# Side-chain changes in a minibinder against an ArsR family regulator

The target is an ArsR family transcriptional regulator from Pseudomonadota, possibly a single domain of the full protein. Its site is largely helical and mixes basic side chains with hydrophobic patches. The binder has 92 residues. All structures and rankings here are computed, and none comes from experiment.

Target sequence: MNGAVIYAKTRKGLEELTHRTAAVPQKVRSILILVDGKTRCSELLQKCSFISECKEHLEWLERNGLIEAVGTTNAPGAIASDAPPIPSQAPVTISPKKALIQLAQELLGAHSGAVVQRLQDSGDEHDALVQTLERCHKLIRLSIDEKKAEQFRQRGSALLAQD

Starting binder: NSKKKRNKIAYEMIIKFIEYMQKYLKEEDDDPEETNEFVNYFEEKMLNFIVEVNSKKLYKKLISFEKAIDKGDEKKAEKALKKIKKKIKKQA

Predicted starting complex, target first:
């Protein structure tokens, strides 16, 4: 295993974490949670020194399609796929879902992952986003405090009302 | 706490988060998808805290909680949360 490799979760990996299918052993699940697409394998192994067989667990995750190597920097192909929209002379519109994701990242920072994932999994329809907003509000309220949760609800509702 | 970057605010927030999870588990809630959401977020928050303090003992207790949740054993899950909270308060 190359310590300079950066792993990221695949769509299958995100689904596994979200739905708790019990297909993934508990220690392996812990490693999957910590794979963030930004941390070199060597750094991840150091961070997880308290988890036995972390290297073997990473290999299992890759073998089973739950993580994938994206390179020593953000992968060029992934960057092209996830790159910002090609700049144009016309105004760029941001969907309500993307606006909510940006809001969650602004308010929660590095701890926005679960909220962002739920927003990404939501339908694009107004009713679906409203339902997801309320579930995210409850999640934030339980995890941080009522101020950030209320800010997310108020600002998120305003974003959705613009449509 | 020269070797571990302990933040009094972070410890207080984690303890409050544990207490919210304890309250949530005591309330009858028939929505298993909602339960999975809160358990998943709790797991993420706790794991990141455990990485920060580099505590194998806390990690073992988190695993006990997760196993209890996956088996639907609420009493064992509550007991695991009490042990996690006690360990964190002892380190604060």
């Amino acid at each position: 295993m190359n310590g300079a490799v950066i792993y990221a979760k695949t769509r299958k990996g995100l689904e596994e974490l979200t739905h708790r299918t019990a297909a993934v052993p508990q220690k392996v699940r812990s490693i999957l949670i910590l794979v963030d697409g930004k941390t070199r394998c060597s750094e991840l192994l150091q961070k997880c020194s308290f988890i036995s067989e972390c290297k073997e667990h990473l290999e299992w995750l890759e073998r089973n399609g739950l993580i994938e190597a994206v390179g020593t920097t953000n992968a060029p192909g992934a960057i092209a796929s996830d790159a910002p929209p090609i700049p144009s002379q016309a105004p760029v519109t941001i969907s309500p879902k993307k606006a909510l994701i940006q809001l969650a990242q602004e308010l929660l920072g590095a701890h926005s992952g679960a909220v962002v994932q739920r927003l990404q999994d939501s339908g694009d329809e107004h009713d679906a986003l409203v339902q997801t907003l309320e579930r995210c509000h409850k999640l934030i309220r339980l995890s941080i405090d009522e101020k950030k949760a209320e800010q997310f609800r108020q600002r998120g509702s305003a974003l959705l009302a613009q449509d | 706490n020269s070797k571990k970057k302990r933040n009094k605010i972070a410890y207080e927030m984690i303890i409050k988060f544990i207490e919210y999870m304890q309250k949530y588990l005591k309330e009858e809630d028939d929505d298993p998808e909602e339960t999975n959401e809160f358990v998943n977020y709790f797991e993420e928050k706790m794991l990141n805290f455990i990485v920060e303090v580099n505590s194998k003992k806390l990690y073992k207790k988190l695993i006990s909680f997760e196993k209890a949740i996956d088996k639907g054993d609420e009493k064992k899950a509550e007991k695991a949360l009490k042990k996690i909270k006690k360990k964190i308060k002892k380190q604060a």

Initially, binder helix 2 runs past the target's Arg20, Arg29, Ile33, Leu34 and Leu139, while helix 3 faces its Gln26, Ser30 and Phe50. Each round changes several binder residues and is compared with the parent sequence, the best design up to that point.

## Round 1: Tyr59 to His, Glu66 to Ala

The variant ranks higher and becomes the parent sequence. In helix 3, His59 keeps the tyrosine's hydrogen bond to target Ser30 and its packing against Ser30, Phe50 and Ile51. Position 66 remains peripheral. Elsewhere, binder Glu28 gains a salt bridge to target Lys138, and binder Asn54 a hydrogen bond to target Ser49. These may help, but neither change can be credited alone.

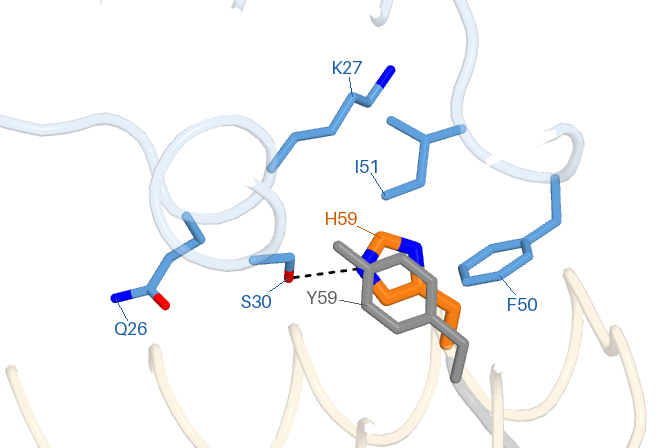
Tyr59 to His near target Ser30, Phe50 and Ile51, with the old side chain gray, the new one orange and target residues blue. Dashes in these pictures mark polar contacts in a single prediction; some don't hold up in repeat predictions, and the text doesn't count them.

## Round 2: Asp29 to Asn, Asp30 to Arg, Thr35 to Val, Asn36 to Leu

This set ranks higher, and all four changes are carried forward. The binder loop trades its salt bridges to target Lys138 for main-chain hydrogen bonds, Asn29 with target Ile144 and Arg30 with target Ser143. Arg30 also bonds to the backbone of target Leu142. In helix 2, Val35 packs against target Leu142 and Ser143, where threonine had no stable contact, and Leu36 reaches target Leu139 as well as Arg20. Backbone pairing and added nonpolar contact plausibly work together.

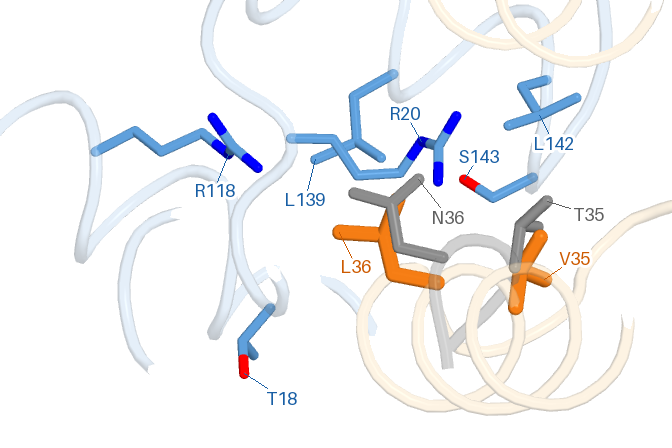
Asn36 to Leu and Thr35 to Val near target Arg20, Leu139, Leu142 and Ser143, with the old binder superposed on the new pose.

## Round 3: Glu33 to Lys, Asn40 to Asp

The pair ranks far lower, and the binder shifts. Asp40 forms salt bridges with target Arg20 and Arg29 but loses the asparagine's hydrogen bonds to the backbone of target Leu17 and Thr18. An amide can donate to backbone carbonyls and a carboxylate cannot, which may outweigh the charge pairing. Position 33 loses only a marginal contact.

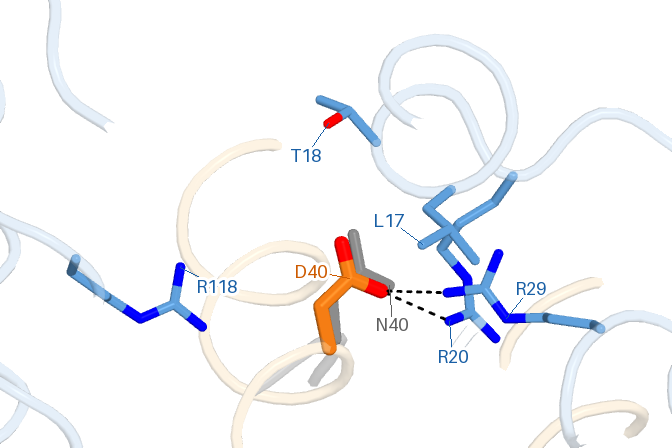
Asn40 to Asp among target Leu17, Thr18, Arg20 and Arg29, with the old binder superposed on the new pose.

## Round 4: Asp31 to Tyr, Ile50 to Val, Asp70 to Lys

These changes rank lower. Asp70, in helix 3, had a salt bridge to target Arg20 and a hydrogen bond to Gln26. In a shifted pose, Lys70 meets the target's Thr21 backbone and Ala22 instead. Reversing the charge beside an arginine is a likely cost. Val50 still contacts target Phe50, and Tyr31 has no stable partner.

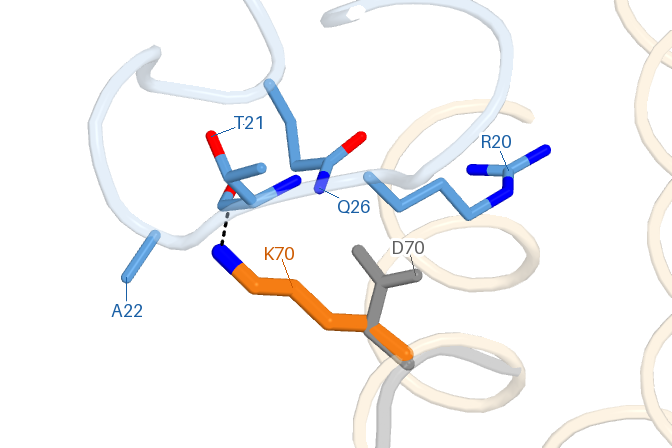
Asp70 to Lys beside target Arg20, Thr21, Ala22 and Gln26, with the old binder superposed on the new pose.

## Round 5: Glu43 to Thr, Lys67 to Met

The design ranks far lower. From helix 2, Glu43 paired with target Arg20 and Arg29 and lay against Ile33. The short, neutral threonine only grazes Arg20, probably the main loss, although Met67 also gives up the lysine's packing against target Gln26.

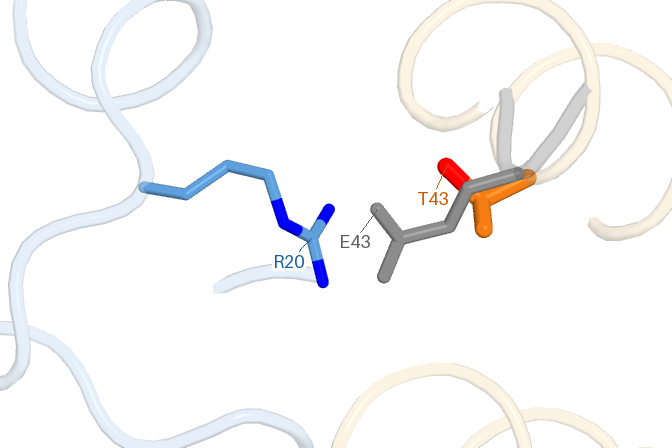
Glu43 to Thr beside target Arg20, with the old binder superposed on the new pose.

## Round 6: Leu25 to Gly, Asn40 to Asp, Leu47 to Ile, Val51 to Asp

This combination ranks far lower and cannot be placed reliably on the target, so its contacts are unknown. Possible causes include losing the Asn40 amide, putting a charge where Val51 met target Leu34 and Phe50, and loosening helix 1 with glycine.

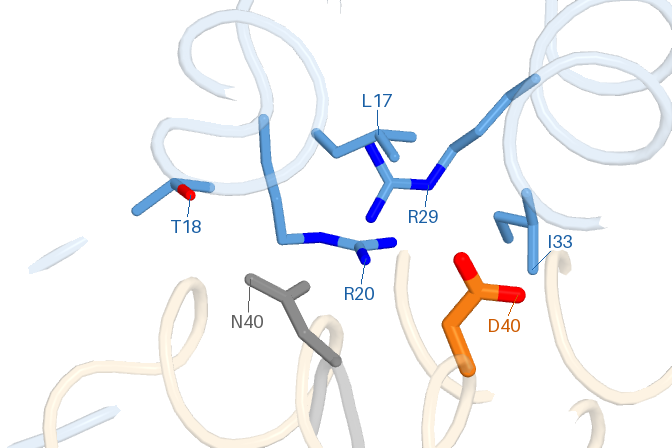
Asn40 to Asp near target Leu17, Thr18, Arg20 and Arg29, with the variant superposed on the earlier design's pose.

## Round 7: Val35 to Thr, Ser55 to Asp, Ala66 to Gln

The result ranks far lower. Threonine is about the size of valine but more polar, and it again fails to pack against target Leu142 and Ser143, suggesting that this spot prefers a nonpolar group. Gln66 gains contact with target Gln26, while binder Ile63 loses target Lys27. Asp55 makes no lasting contact.

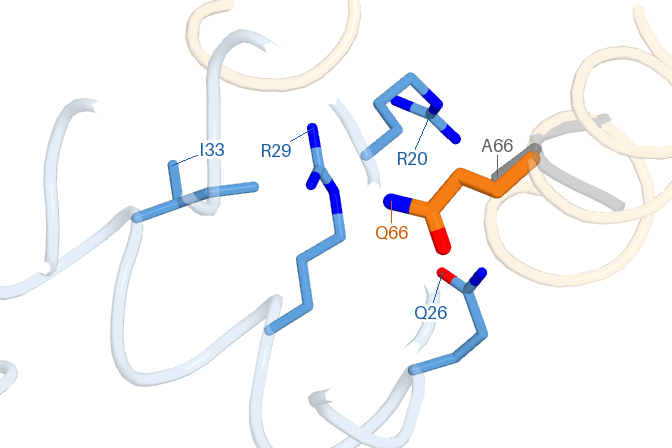
Ala66 to Gln near target Arg20 and Gln26, with the old binder superposed on the new pose.

## Round 8: Ser2 to Pro, Lys71 to Asp, Glu78 to Leu

The variant ranks higher and becomes the parent sequence. At the end of helix 3, Lys71 only brushed target Lys138. Now the backbones of Asp71 and neighboring Gly72 hydrogen bond to target Arg141. An acid may suit these basic surroundings better, although no salt bridge appears. Pro2 and Leu78 have no stable target contacts, so any contribution from them is probably indirect.

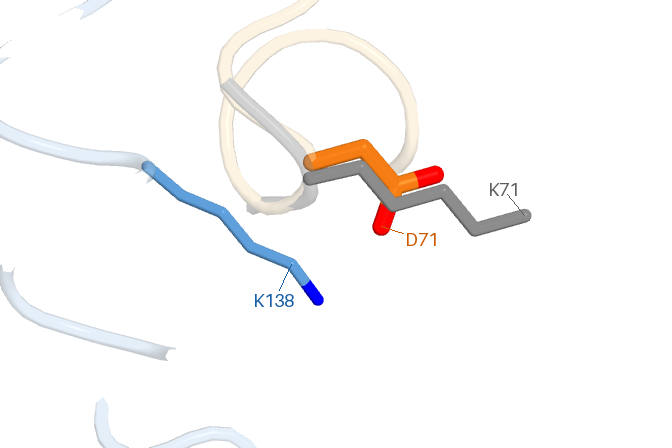
Lys71 to Asp beside target Lys138.

## Round 9: Glu28 to Tyr, Lys56 to Trp, Asp70 to Leu

Together these rank far lower. Leu70 rests against target Arg20 but cannot reproduce the aspartate's polar bonds. The binder moves, and the backbone pairing of Asn29 and Arg30 disappears. Trp56 packs against target Phe50, apparently too little to compensate, and Tyr28 finds no partner.

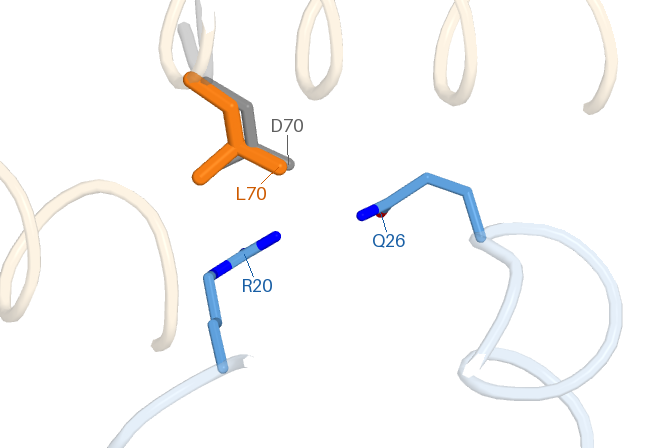
Asp70 to Leu near target Arg20 and Gln26, with the old binder superposed on the new pose.

## Round 10: Glu28 to His, Ile50 to Met, Gly72 to Val

This variant also ranks far lower. Val72 packs against target Lys138, Arg141 and Leu142, but the backbone bonds from positions 71 and 72 to Arg141 vanish. Glycine may permit a loop shape that valine resists. Met50 largely loses contact with target Phe50, and His28 stays marginal.

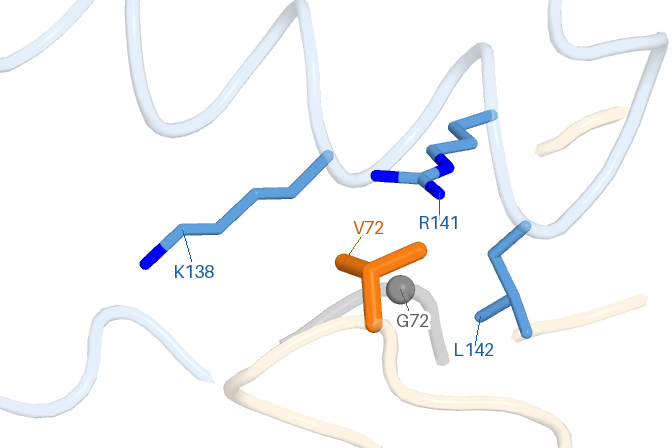
Gly72 to Val beside target Lys138, Arg141 and Leu142.

## Round 11: Arg30 to Gln, His59 to Trp, Ile63 to Glu, Gly72 to Met

The four changes rank lower. Trp59 keeps the hydrogen bond to target Ser30 but no longer packs against it, and Glu63 loses target Lys27. In the shifted pose, Gln30 and Met72 make no stable contacts, and Asn29 loses its backbone bond. Losses at both loops may matter most.

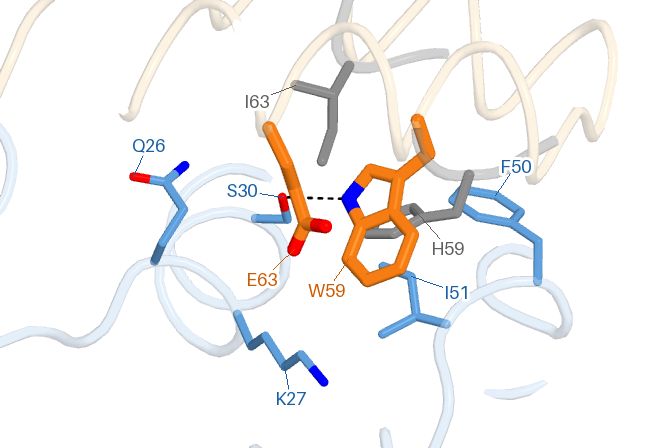
His59 to Trp and Ile63 to Glu near target Gln26, Lys27, Ser30, Phe50 and Ile51.

## Round 12: Ile50 to Leu, Val51 to Ala

The pair ranks lower. Both helix 2 positions still touch target Phe50, but alanine no longer reaches target Leu34, possibly leaving that hydrophobic patch underfilled. Binder Leu36 and Asn40 also stop packing against target Arg20, while binder Asn48 gains a hydrogen bond to target Lys47.

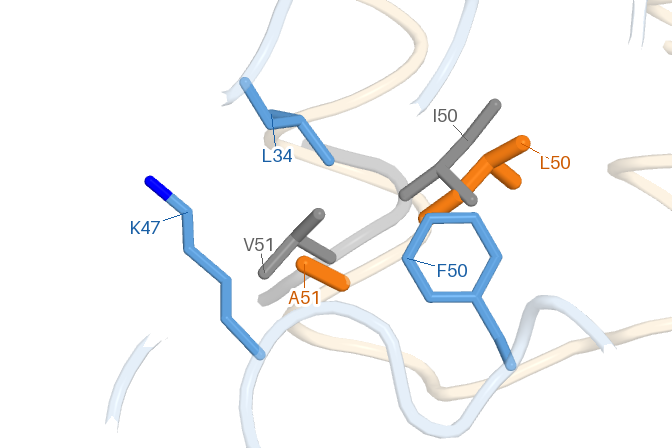
Val51 to Ala and Ile50 to Leu against target Leu34, Lys47 and Phe50.

## Round 13: Leu47 to Ile, Lys56 to Arg, Asp70 to Ala

This set ranks far lower. Ile47 retains the leucine's contacts with target Ser30, Ile33 and Leu34, and Arg56 gains a hydrogen bond to the backbone of target Phe50. The likelier cause is Ala70, which loses the polar bonds to target Arg20 and Gln26. The binder shifts, and positions 29 and 30 lose their backbone pairing.

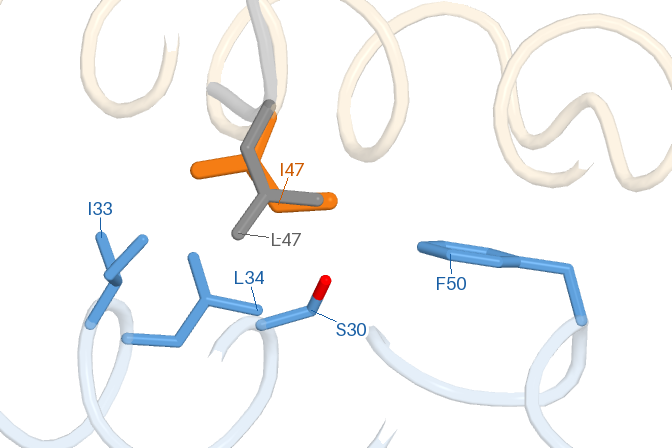
Leu47 to Ile against target Ser30, Ile33 and Leu34, with the old binder superposed on the new pose.

## Round 14: Leu36 to Gln, Ala66 to Ser, Lys67 to Met, Asp70 to Asn

The outcome ranks far lower. Gln36 bonds to the backbone of target Thr18 but leaves Leu139. Asn70 keeps a hydrogen bond to target Arg20 without the salt bridge or the Gln26 bond, suggesting that charge matters here. Positions 66 and 67 stay peripheral. Again the binder moves and its loop pairing breaks.

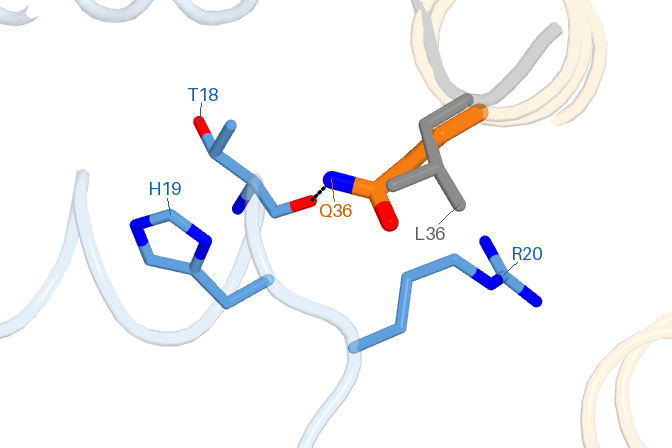
Leu36 to Gln near target Thr18, His19 and Arg20, with the old binder superposed on the new pose.

## Round 15: Lys56 to Ser, Ile63 to Met, Asp71 to Gln

These changes rank lower. Met63 preserves packing against target Gln26 and Lys27, and Ser56 remains marginal. Gln71 loses the backbone bond to target Arg141, a plausible cost despite new contacts from binder Ala66 and Ile69 to target Arg20.

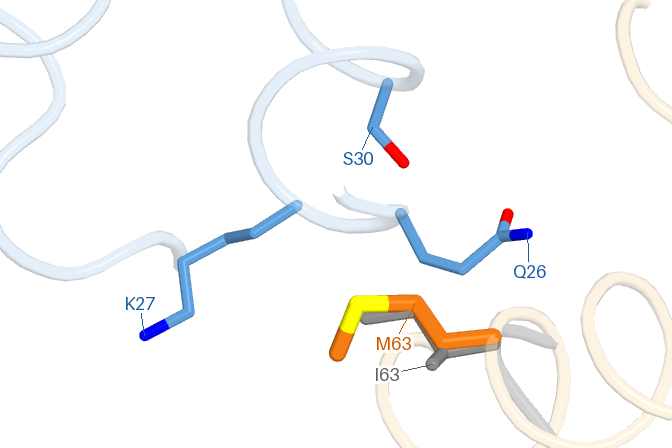
Ile63 to Met near target Gln26, Lys27 and Ser30.

## The resulting design

The best design comes from round 8 and includes the changes of rounds 1 and 2. It ranks far higher than the start, with a confidently predicted interface.

Final binder: NPKKKRNKIAYEMIIKFIEYMQKYLKEENRDPEEVLEFVNYFEEKMLNFIVEVNSKKLHKKLISFAKAIDDGDEKKALKALKKIKKKIKKQA

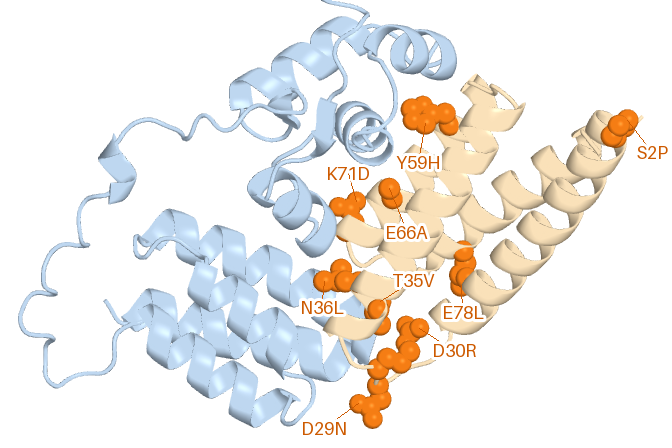
The final complex, with the target pale blue, the binder pale orange and side chains that differ from the start as orange spheres.

## What the predictions favor

Because changes came in groups, preferences at single positions are inferred. Around target Arg20 and Arg29, the predictions favor acids at binder positions 43 and 70, together with an amide at 40 that also bonds to the target backbone.

Nonpolar side chains suit the flanking patches: binder Val35 and Leu36 against target Leu142 and Leu139, and binder Leu47, Ile50 and Val51 across target Ile33, Leu34 and Phe50. Binder His59 offers a ring that both packs and hydrogen bonds at target Ser30. At the edges, binder Asn29 and Arg30 pair with the backbone of target Ile144 and Ser143, while binder Asp71 and Gly72 present their backbones to target Arg141.

The predictions disfavor removing the charge at 43 or 70, placing an acid at 40, making 35 or 36 polar, shrinking or charging 51, and replacing Gly72 with a bulky residue. Extra contacts elsewhere do not make up for such losses in these variants.